# Substitutions in a minibinder against a Bacillota SleB domain-containing protein

The starting design is a 64-residue helical minibinder that sets its third helix and two loop regions against a cell wall hydrolase SleB domain-containing protein from a Bacillota bacterium. All structures and outcomes here are computed predictions, untested by experiment.

Target sequence: MADALLPRIYELKVTAPGYQDYSTQVAIGVENISLHIKMQPIVAPPPPPPPSTTDPGFSAADIDLLARLVHAEAEGEPYIGKVAAAATVLNRVVSRDYPNTIPEVIYQVIDGRYVQYEPVLNGRINIPAGAEAKRATREAVGGSDPSLGAIGFYNPAKTTNAWVRSRPTTIVIGNHVFFK

Starting design: SLRELFALFMKNTNPQTDDYDEVLADFELFVALARKAGDKELLAEAKKKKALFQRYGGRGPRFQ

Backbone model:
Amino acid sequence: MADALLPRIYELKVTAPGYQDYSTQVAIGVENISLHIKMQPIVAPPPPPPPSTTDPGFSAADIDLLARLVHAEAEGEPYIGKVAAAATVLNRVVSRDYPNTIPEVIYQVIDGRYVQYEPVLNGRINIPAGAEAKRATREAVGGSDPSLGAIGFYNPAKTTNAWVRSRPTTIVIGNHVFFK
Amino acid sequence: SLRELFALFMKNTNPQTDDYDEVLADFELFVALARKAGDKELLAEAKKKKALFQRYGGRGPRFQ
């Protein structure tokens, strides 16, 4: 793609002896330098406190439960597939078609008969999550959604359900087909 | 009665471990029988339960 820098790249400027120049940093292009500022006196704008460490409304226990699900469902999957698996649960949480908390989504039983996640049925949900699943889960909670809005995923080598296979695929990652 | 047979089918079917195509064929049979009998209430119930099975039944969707 682009032989040149992307249009959002900014230019540099001038030097001034003595007082600051206008310095500006570049985030991309030939060098990974981020440039945000123009030339001007150096009156620094306010610095930022860090963002809150709280996630948007999810408790540590809920995040741990989600990480255990990700571990049970996606242990052998690429890291980004683990993030995607976690994101599908979060996409259900915000959907009007599903319960609105992580435990309710994970433990959902439709019509008194359809357990939605196998690890709930076979007890693997109780196995502590590995570090990679925990990290992937935190990344998804932070807003990353490599599943592209999916509300579920399946392994085509293990799933024969025609309805699931008929859904629009959003992305395939590793062994998982993600769908909406 | 047909309604009693349907209730027994539902009780004795495990929708997540029994063979998907066999269970689906049985749902389709009950829908057809309810339609032929003119039992509109059973027809609506059988169609609803079939639709739930088609969406959520069988092993492995979103599961390993």

Binder Met10, Thr13, Pro15 and Gln16 lie along the target loop from Arg113 to Val115. On the binder's third helix, Lys49 forms a salt bridge with target Asp111, while Phe53 and Tyr56 rest against target Tyr114. In the binder's tail, Arg62 sits near target Arg92, and Phe63 meets target Gln116 to Glu118. Each variant of the binder is compared with the baseline, the best design so far.

## 1. Positions 15, 53 and 63

This variant changes proline 15 to valine, phenylalanine 53 to tryptophan and phenylalanine 63 to arginine. Pro15 and Phe53 both touch target Tyr114, and Phe63 lies against target Gln116, Tyr117 and Glu118. The calculation strongly disfavors the variant, so the baseline stays. No reliable binding arrangement emerges, and the responsible substitution cannot be identified.

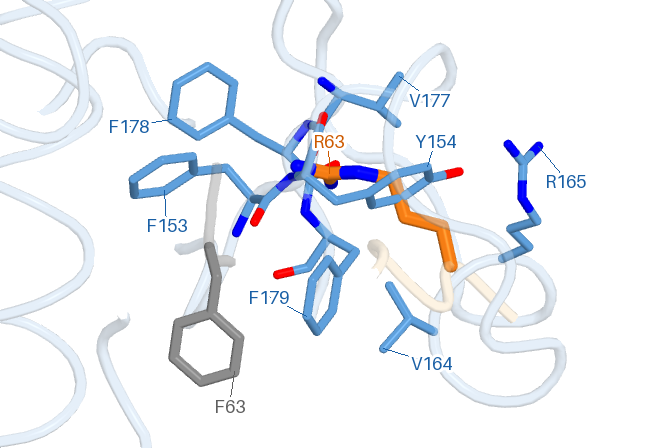
Phenylalanine 63 to arginine, overlaid on the baseline pose near target Phe153, Tyr154 and Phe179, with the old side chain gray, the new one orange and target residues blue. Throughout, dashed lines are the polar contacts of just the one model drawn; a bond that most other predictions lack is treated as absent in the text.

## 2. Positions 13, 52 and 62

The substitutions are threonine 13 to phenylalanine, leucine 52 to isoleucine and arginine 62 to histidine. The Thr13 backbone hydrogen-bonds to target Arg113, Leu52 touches target Asp111, and Arg62 lies near target Arg92. The variant is strongly favored and becomes the baseline.

Phe13 adds packing against target Arg113, and Ile52 reaches target Tyr114. His62 nestles against target Tyr117 and Phe153, hydrogen-bonding to the target backbone at Gln116, Glu118 and Phe153. Trading repulsion between two arginines for these bonds plausibly helps, although no substitution is isolated.

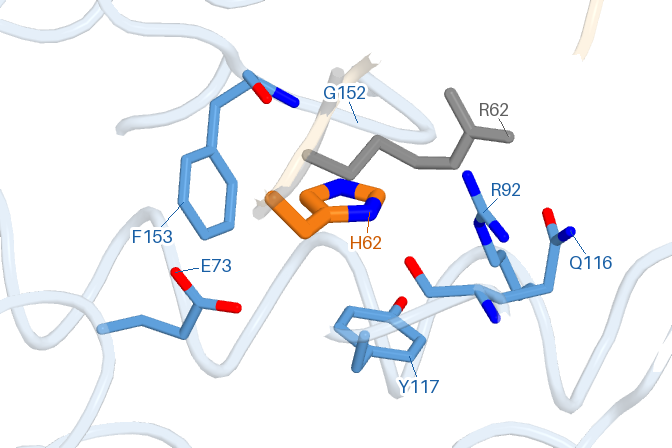
Arginine 62 to histidine among target Arg92, Gln116, Tyr117 and Phe153, with the old binder overlaid on the new pose.

## 3. Position 12

Changing asparagine 12 to glutamine alters a first-helix residue that touches target Tyr22 and bonds through its backbone to target Gln40. The calculation is essentially indifferent, and the baseline is kept. Gln12 holds no lasting contact, suggesting that the old ones contribute little.

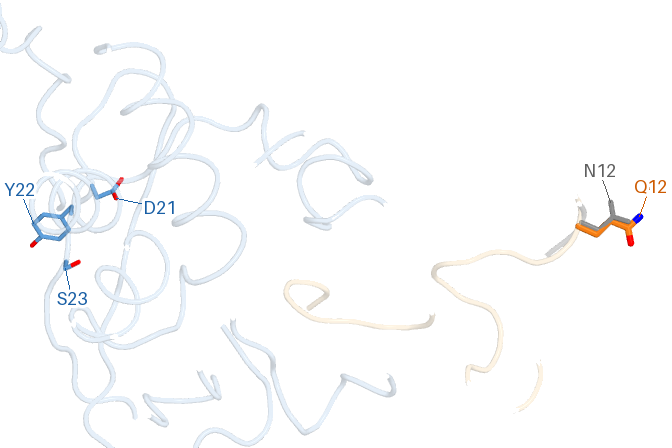
Asparagine 12 to glutamine, with target Asp21, Tyr22 and Ser23.

## 4. Position 14

The substitution is asparagine 14 to histidine, at a loop position that only grazes target Gln40. It is favored by the calculation and carried forward. His14 packs against that glutamine, and binder Arg59 gains contacts with target Thr159, Thr160 and Asn161. The broader ring may help directly or through a subtle adjustment of the tail.

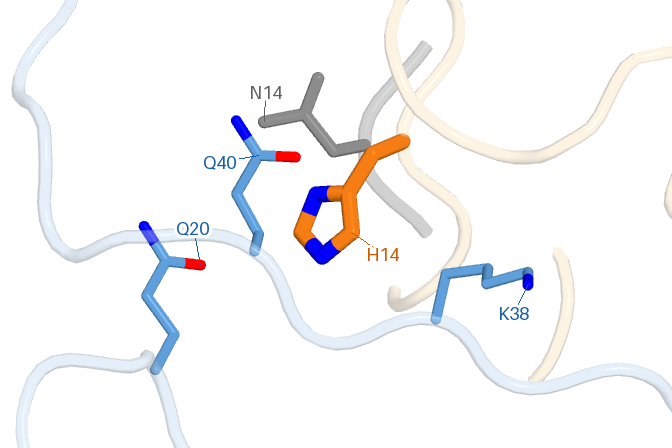
Asparagine 14 to histidine, with target Gln20, Lys38 and Gln40.

## 5. Positions 10, 22 and 62

This variant combines methionine 10 to tyrosine, glutamate 22 to asparagine and histidine 62 to isoleucine. The Met10 backbone bonds to target Arg113, Glu22 touches target His36, and His62 bonds to target Gln116, Glu118 and Phe153. Strongly disfavored, the combination is dropped.

The binder shifts, Tyr10 adds a hydrogen bond to target Asp111, and Asn22 disengages. Ile62 packs against target Tyr117 and Gly152 without histidine's hydrogen bonds, a loss that probably contributes.

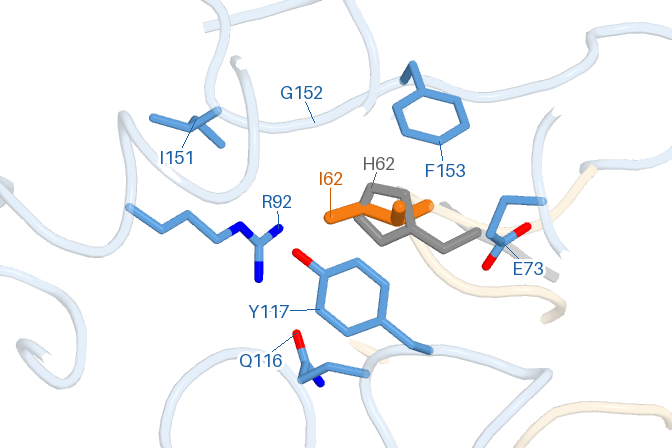
Histidine 62 to isoleucine, with target Gln116, Tyr117, Gly152 and Phe153.

## 6. Positions 20, 61 and 62

Tyrosine 20 to serine accompanies proline 61 to leucine and histidine 62 to asparagine. Tyr20 covers target Thr160 to Ala162, Pro61 meets target Val164 and Phe179, and His62 bonds to the target backbone. The calculation disfavors the variant by a wide margin, leaving the baseline unchanged.

Ser20 retains only slight contact, and Leu61 has no steady partner. Asn62 still touches target Tyr117 and Phe153 but lacks the hydrogen bonds, so polarity alone may be insufficient here.

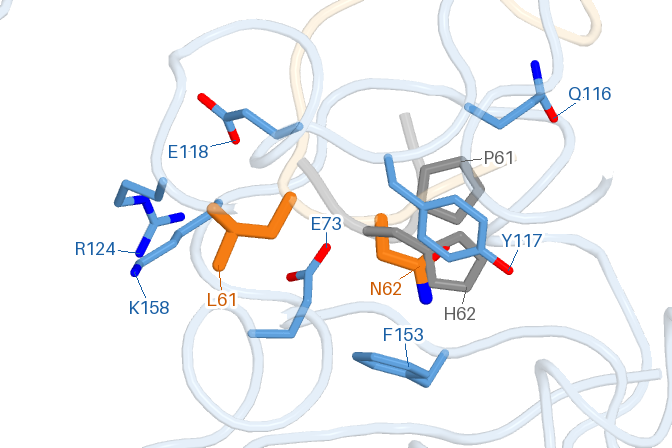
Histidine 62 to asparagine and proline 61 to leucine, with target Tyr117, Glu118 and Phe153.

## 7. Positions 8, 59 and 60

The substitutions are leucine 8 to serine, arginine 59 to tyrosine and glycine 60 to glutamine. Leu8 and Gly60 hardly reach the target, whereas Arg59 forms a salt bridge with target Glu118 and backbone bonds with target Thr160 and Asn161. The variant is strongly disfavored and set aside.

The binder moves, none of the new residues engages firmly, and binder Pro61 leaves its hydrophobic partners. Losing the charge pair and backbone bonds is a likely cause.

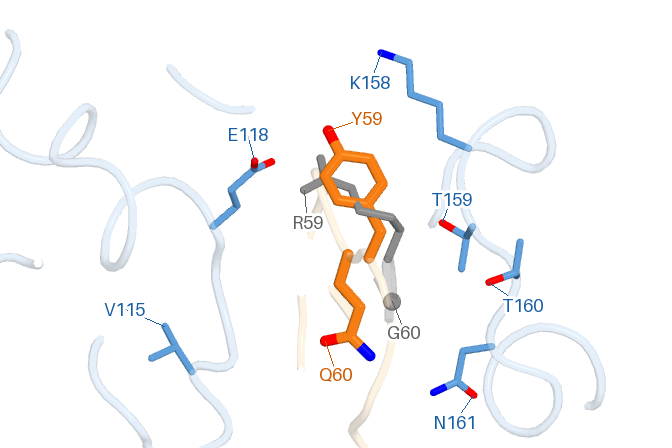
Arginine 59 to tyrosine and glycine 60 to glutamine, with target Glu118, Lys158 and Asn161.

## 8. Positions 16, 56 and 59

This variant changes glutamine 16 to phenylalanine, tyrosine 56 to methionine and arginine 59 to isoleucine. Gln16 bonds to the backbone of target Val115, Tyr56 lies against target Ile110, Tyr114 and Gln116, and Arg59 pairs with target Glu118. The calculation heavily disfavors it, and the baseline stands. The binder cannot be placed reliably, perhaps because an aromatic contact and a charge are removed together.

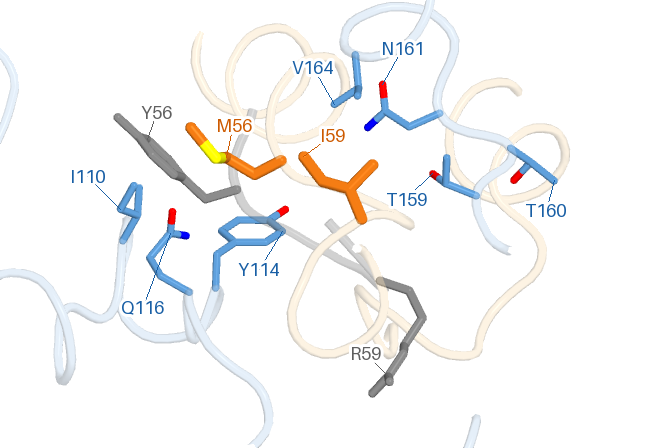
Arginine 59 to isoleucine and tyrosine 56 to methionine, with target Ile110, Tyr114, Gln116 and Thr160.

## 9. Positions 18, 20 and 22

Aspartate 18 to glutamate joins tyrosine 20 to isoleucine and glutamate 22 to isoleucine. The old residues touch target Lys38, Thr160 to Ala162, and His36, respectively. The variant is neither favored nor disfavored, so the baseline remains. Of the three, only Ile20 keeps a contact, with target Thr160, suggesting that this region around the second helix is peripheral.

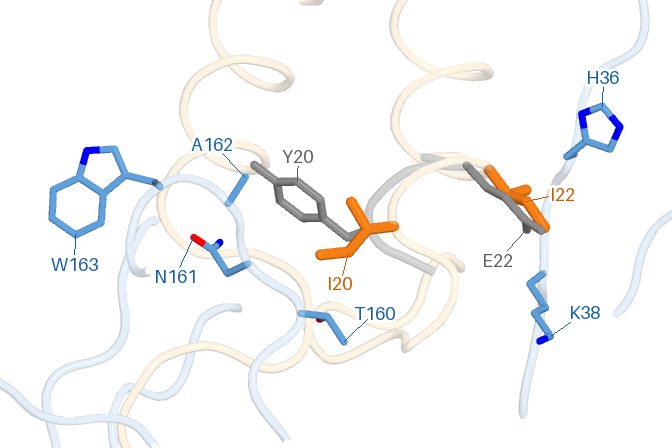
Tyrosine 20 to isoleucine and glutamate 22 to isoleucine, with target His36, Thr160 and Ala162.

## 10. Positions 59, 61 and 64

The tail receives arginine 59 to proline, proline 61 to serine and glutamine 64 to arginine. Arg59 pairs with target Glu118, Pro61 touches target Val164 and Phe179, and Gln64 has hydrogen-bond partners including target Glu73 and His176. The variant is disfavored and not retained.

In a shifted pose, Pro59 and Ser61 merely brush the target, Arg64 meets target Arg92 and Val164, and binder His62 loses much of its hydrogen bonding. The tail's contacts appear interdependent.

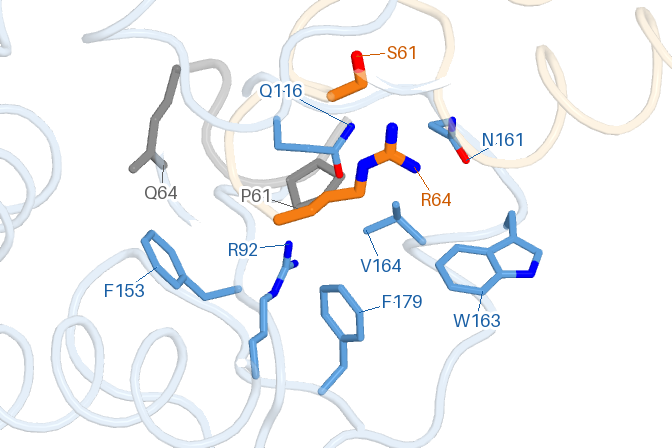
Glutamine 64 to arginine and proline 61 to serine near target Arg92, Val164 and Phe179, with the old binder overlaid on the new pose.

## 11. Positions 12, 16 and 52

This variant combines asparagine 12 to glutamine, glutamine 16 to valine and isoleucine 52 to leucine. Asn12 touches target Tyr22, Gln16 bonds to target Val115, and Ile52 meets target Asp111 and Tyr114. The calculation favors it, making it the baseline.

The binder shifts: Gln12 has no steady partner, Val16 grazes target Leu121, and Leu52 keeps only target Asp111. These reduced contacts do not explain the gain.

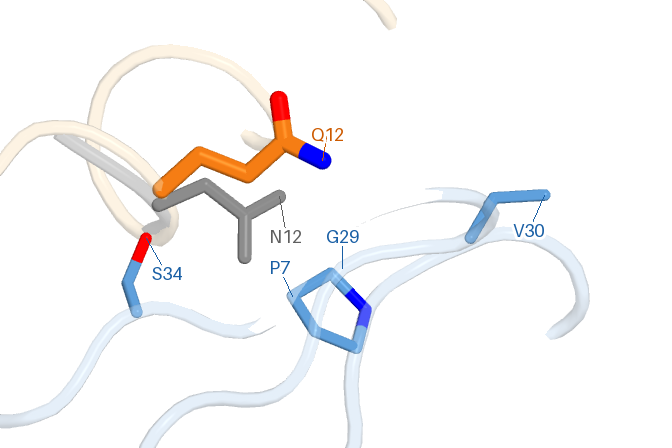
Asparagine 12 to glutamine near target Gly29, Val30 and Ser34, with the old binder overlaid on the new pose.

## 12. Positions 8, 14 and 61

The substitutions are leucine 8 to glutamate, histidine 14 to proline and proline 61 to isoleucine. Of these, only Pro61 has steady contacts in this baseline, with target Val164 and Phe179. The variant is strongly disfavored and discarded.

Glu8 and Pro14 remain unengaged. As the pose shifts, Ile61 exchanges target Phe179 for Asn161, and binder Arg59 loses its salt bridge. Proline's rigidity at 61 may help position the tail, although the other substitutions could also matter.

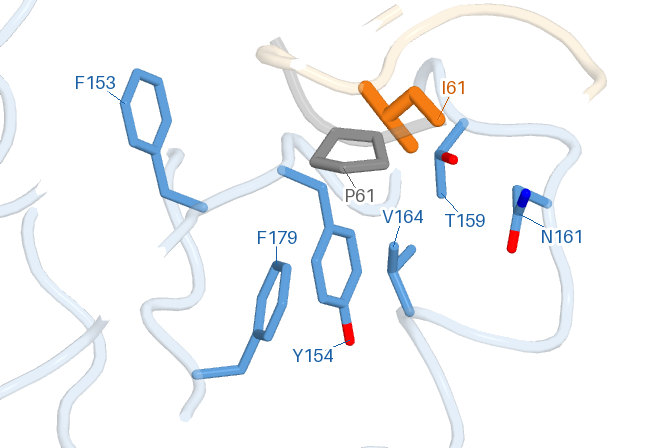
Proline 61 to isoleucine, with target Asn161, Val164 and Phe179.

## 13. Position 10

Methionine 10 to tyrosine now appears alone, at a first-helix position whose backbone bonds to target Arg113. The calculation disfavors it, and methionine stays. Tyr10 keeps that bond, packs against the arginine and hydrogen-bonds to target Asp111, while binder Tyr20 loses target Thr160. The contacts offer no clear explanation.

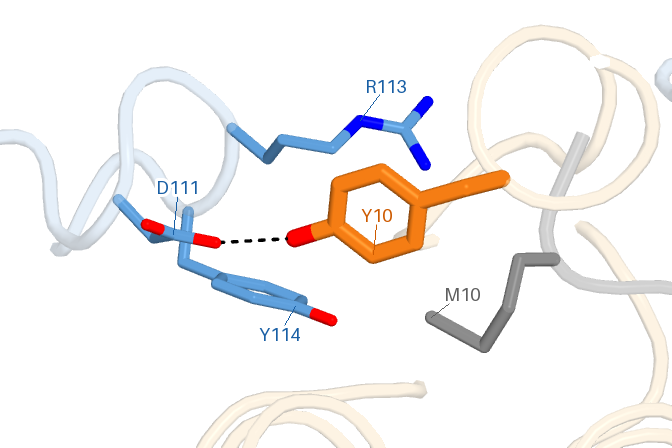
Methionine 10 to tyrosine, with target Asp111, Arg113 and Tyr114.

## 14. Position 55

Changing arginine 55 to tryptophan alters a third-helix residue that rests on target Trp163 and bonds through its backbone to target Asn161. This is strongly disfavored, so arginine is kept. Trp55 touches target Trp163, Arg167 and Phe179 but loses the backbone bond, suggesting that its bulk disturbs the fit at the helix end.

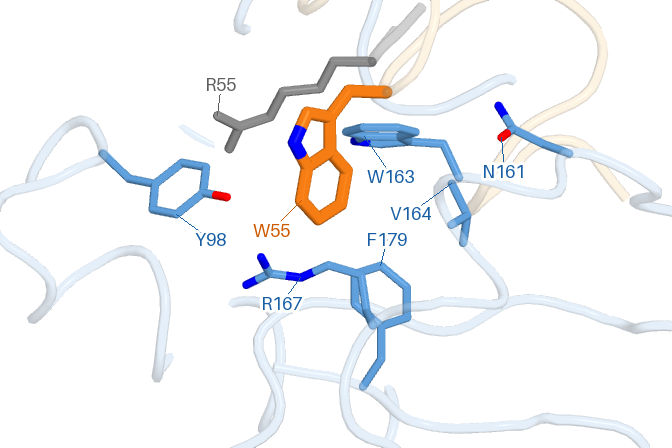
Arginine 55 to tryptophan, with target Asn161, Trp163, Arg167 and Phe179.

## 15. Positions 52, 56 and 60

Leucine 52 to tryptophan accompanies tyrosine 56 to serine and glycine 60 to aspartate. Leu52 touches target Asp111, Tyr56 covers target Ile110, Tyr114 and Gln116, and Gly60 skims target Thr159 and Asn161. The calculation strongly disfavors the variant, and the baseline holds. No dependable pose results; lost aromatic packing or reduced tail flexibility could contribute.

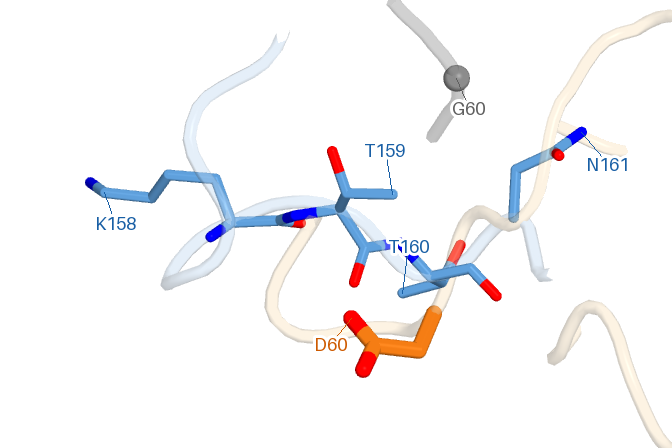
Glycine 60 to aspartate, overlaid on the baseline pose near target Lys158 to Asn161.

## The resulting design and what the predictions favor

Variant 11 is the best overall and is strongly favored over the start. It carries Gln12, Phe13, His14, Val16 and His62, with position 52 restored to leucine, and its interface is confidently predicted.

Final design: SLRELFALFMKQFHPVTDDYDEVLADFELFVALARKAGDKELLAEAKKKKALFQRYGGRGPHFQ

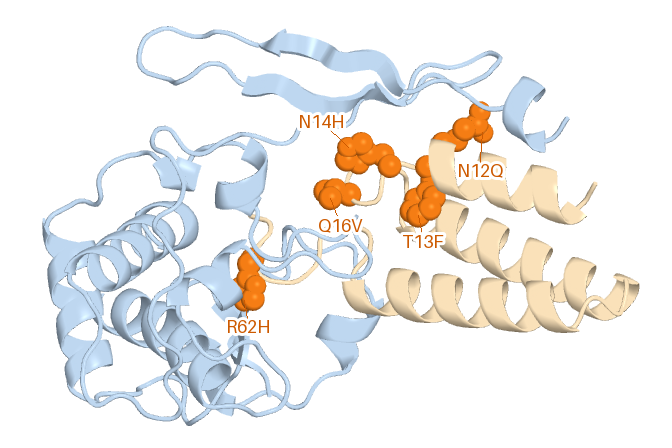
The final complex, with the target pale blue, the binder pale orange and side chains that differ from the start as orange spheres.

The predictions favor a tail that hydrogen-bonds to the target backbone. Binder position 59 suits an arginine facing target Glu118, 61 a proline against target Val164 and Phe179, and 62 a hydrogen-bonding histidine ring beside target Tyr117 and Phe153. Binder Phe63 adds aromatic packing, and Gln64 offers an amide to target His176.

Elsewhere, the favored design places aromatic Phe13 against target Arg113, aromatic Phe53 and Tyr56 against target Tyr114, positive Lys49 by target Asp111, and flexible Arg55 on target Trp163. Most of these preferences are inferred from contacts and combined substitutions. Binder positions 12, 18, 20 and 22 appear more tolerant.

The predictions argue against a positive charge at binder position 62 near target Arg92, and against disrupting the tail's salt bridge or backbone bonds. They also disfavor tyrosine at binder position 10 and tryptophan at 55, even though both rings add contacts.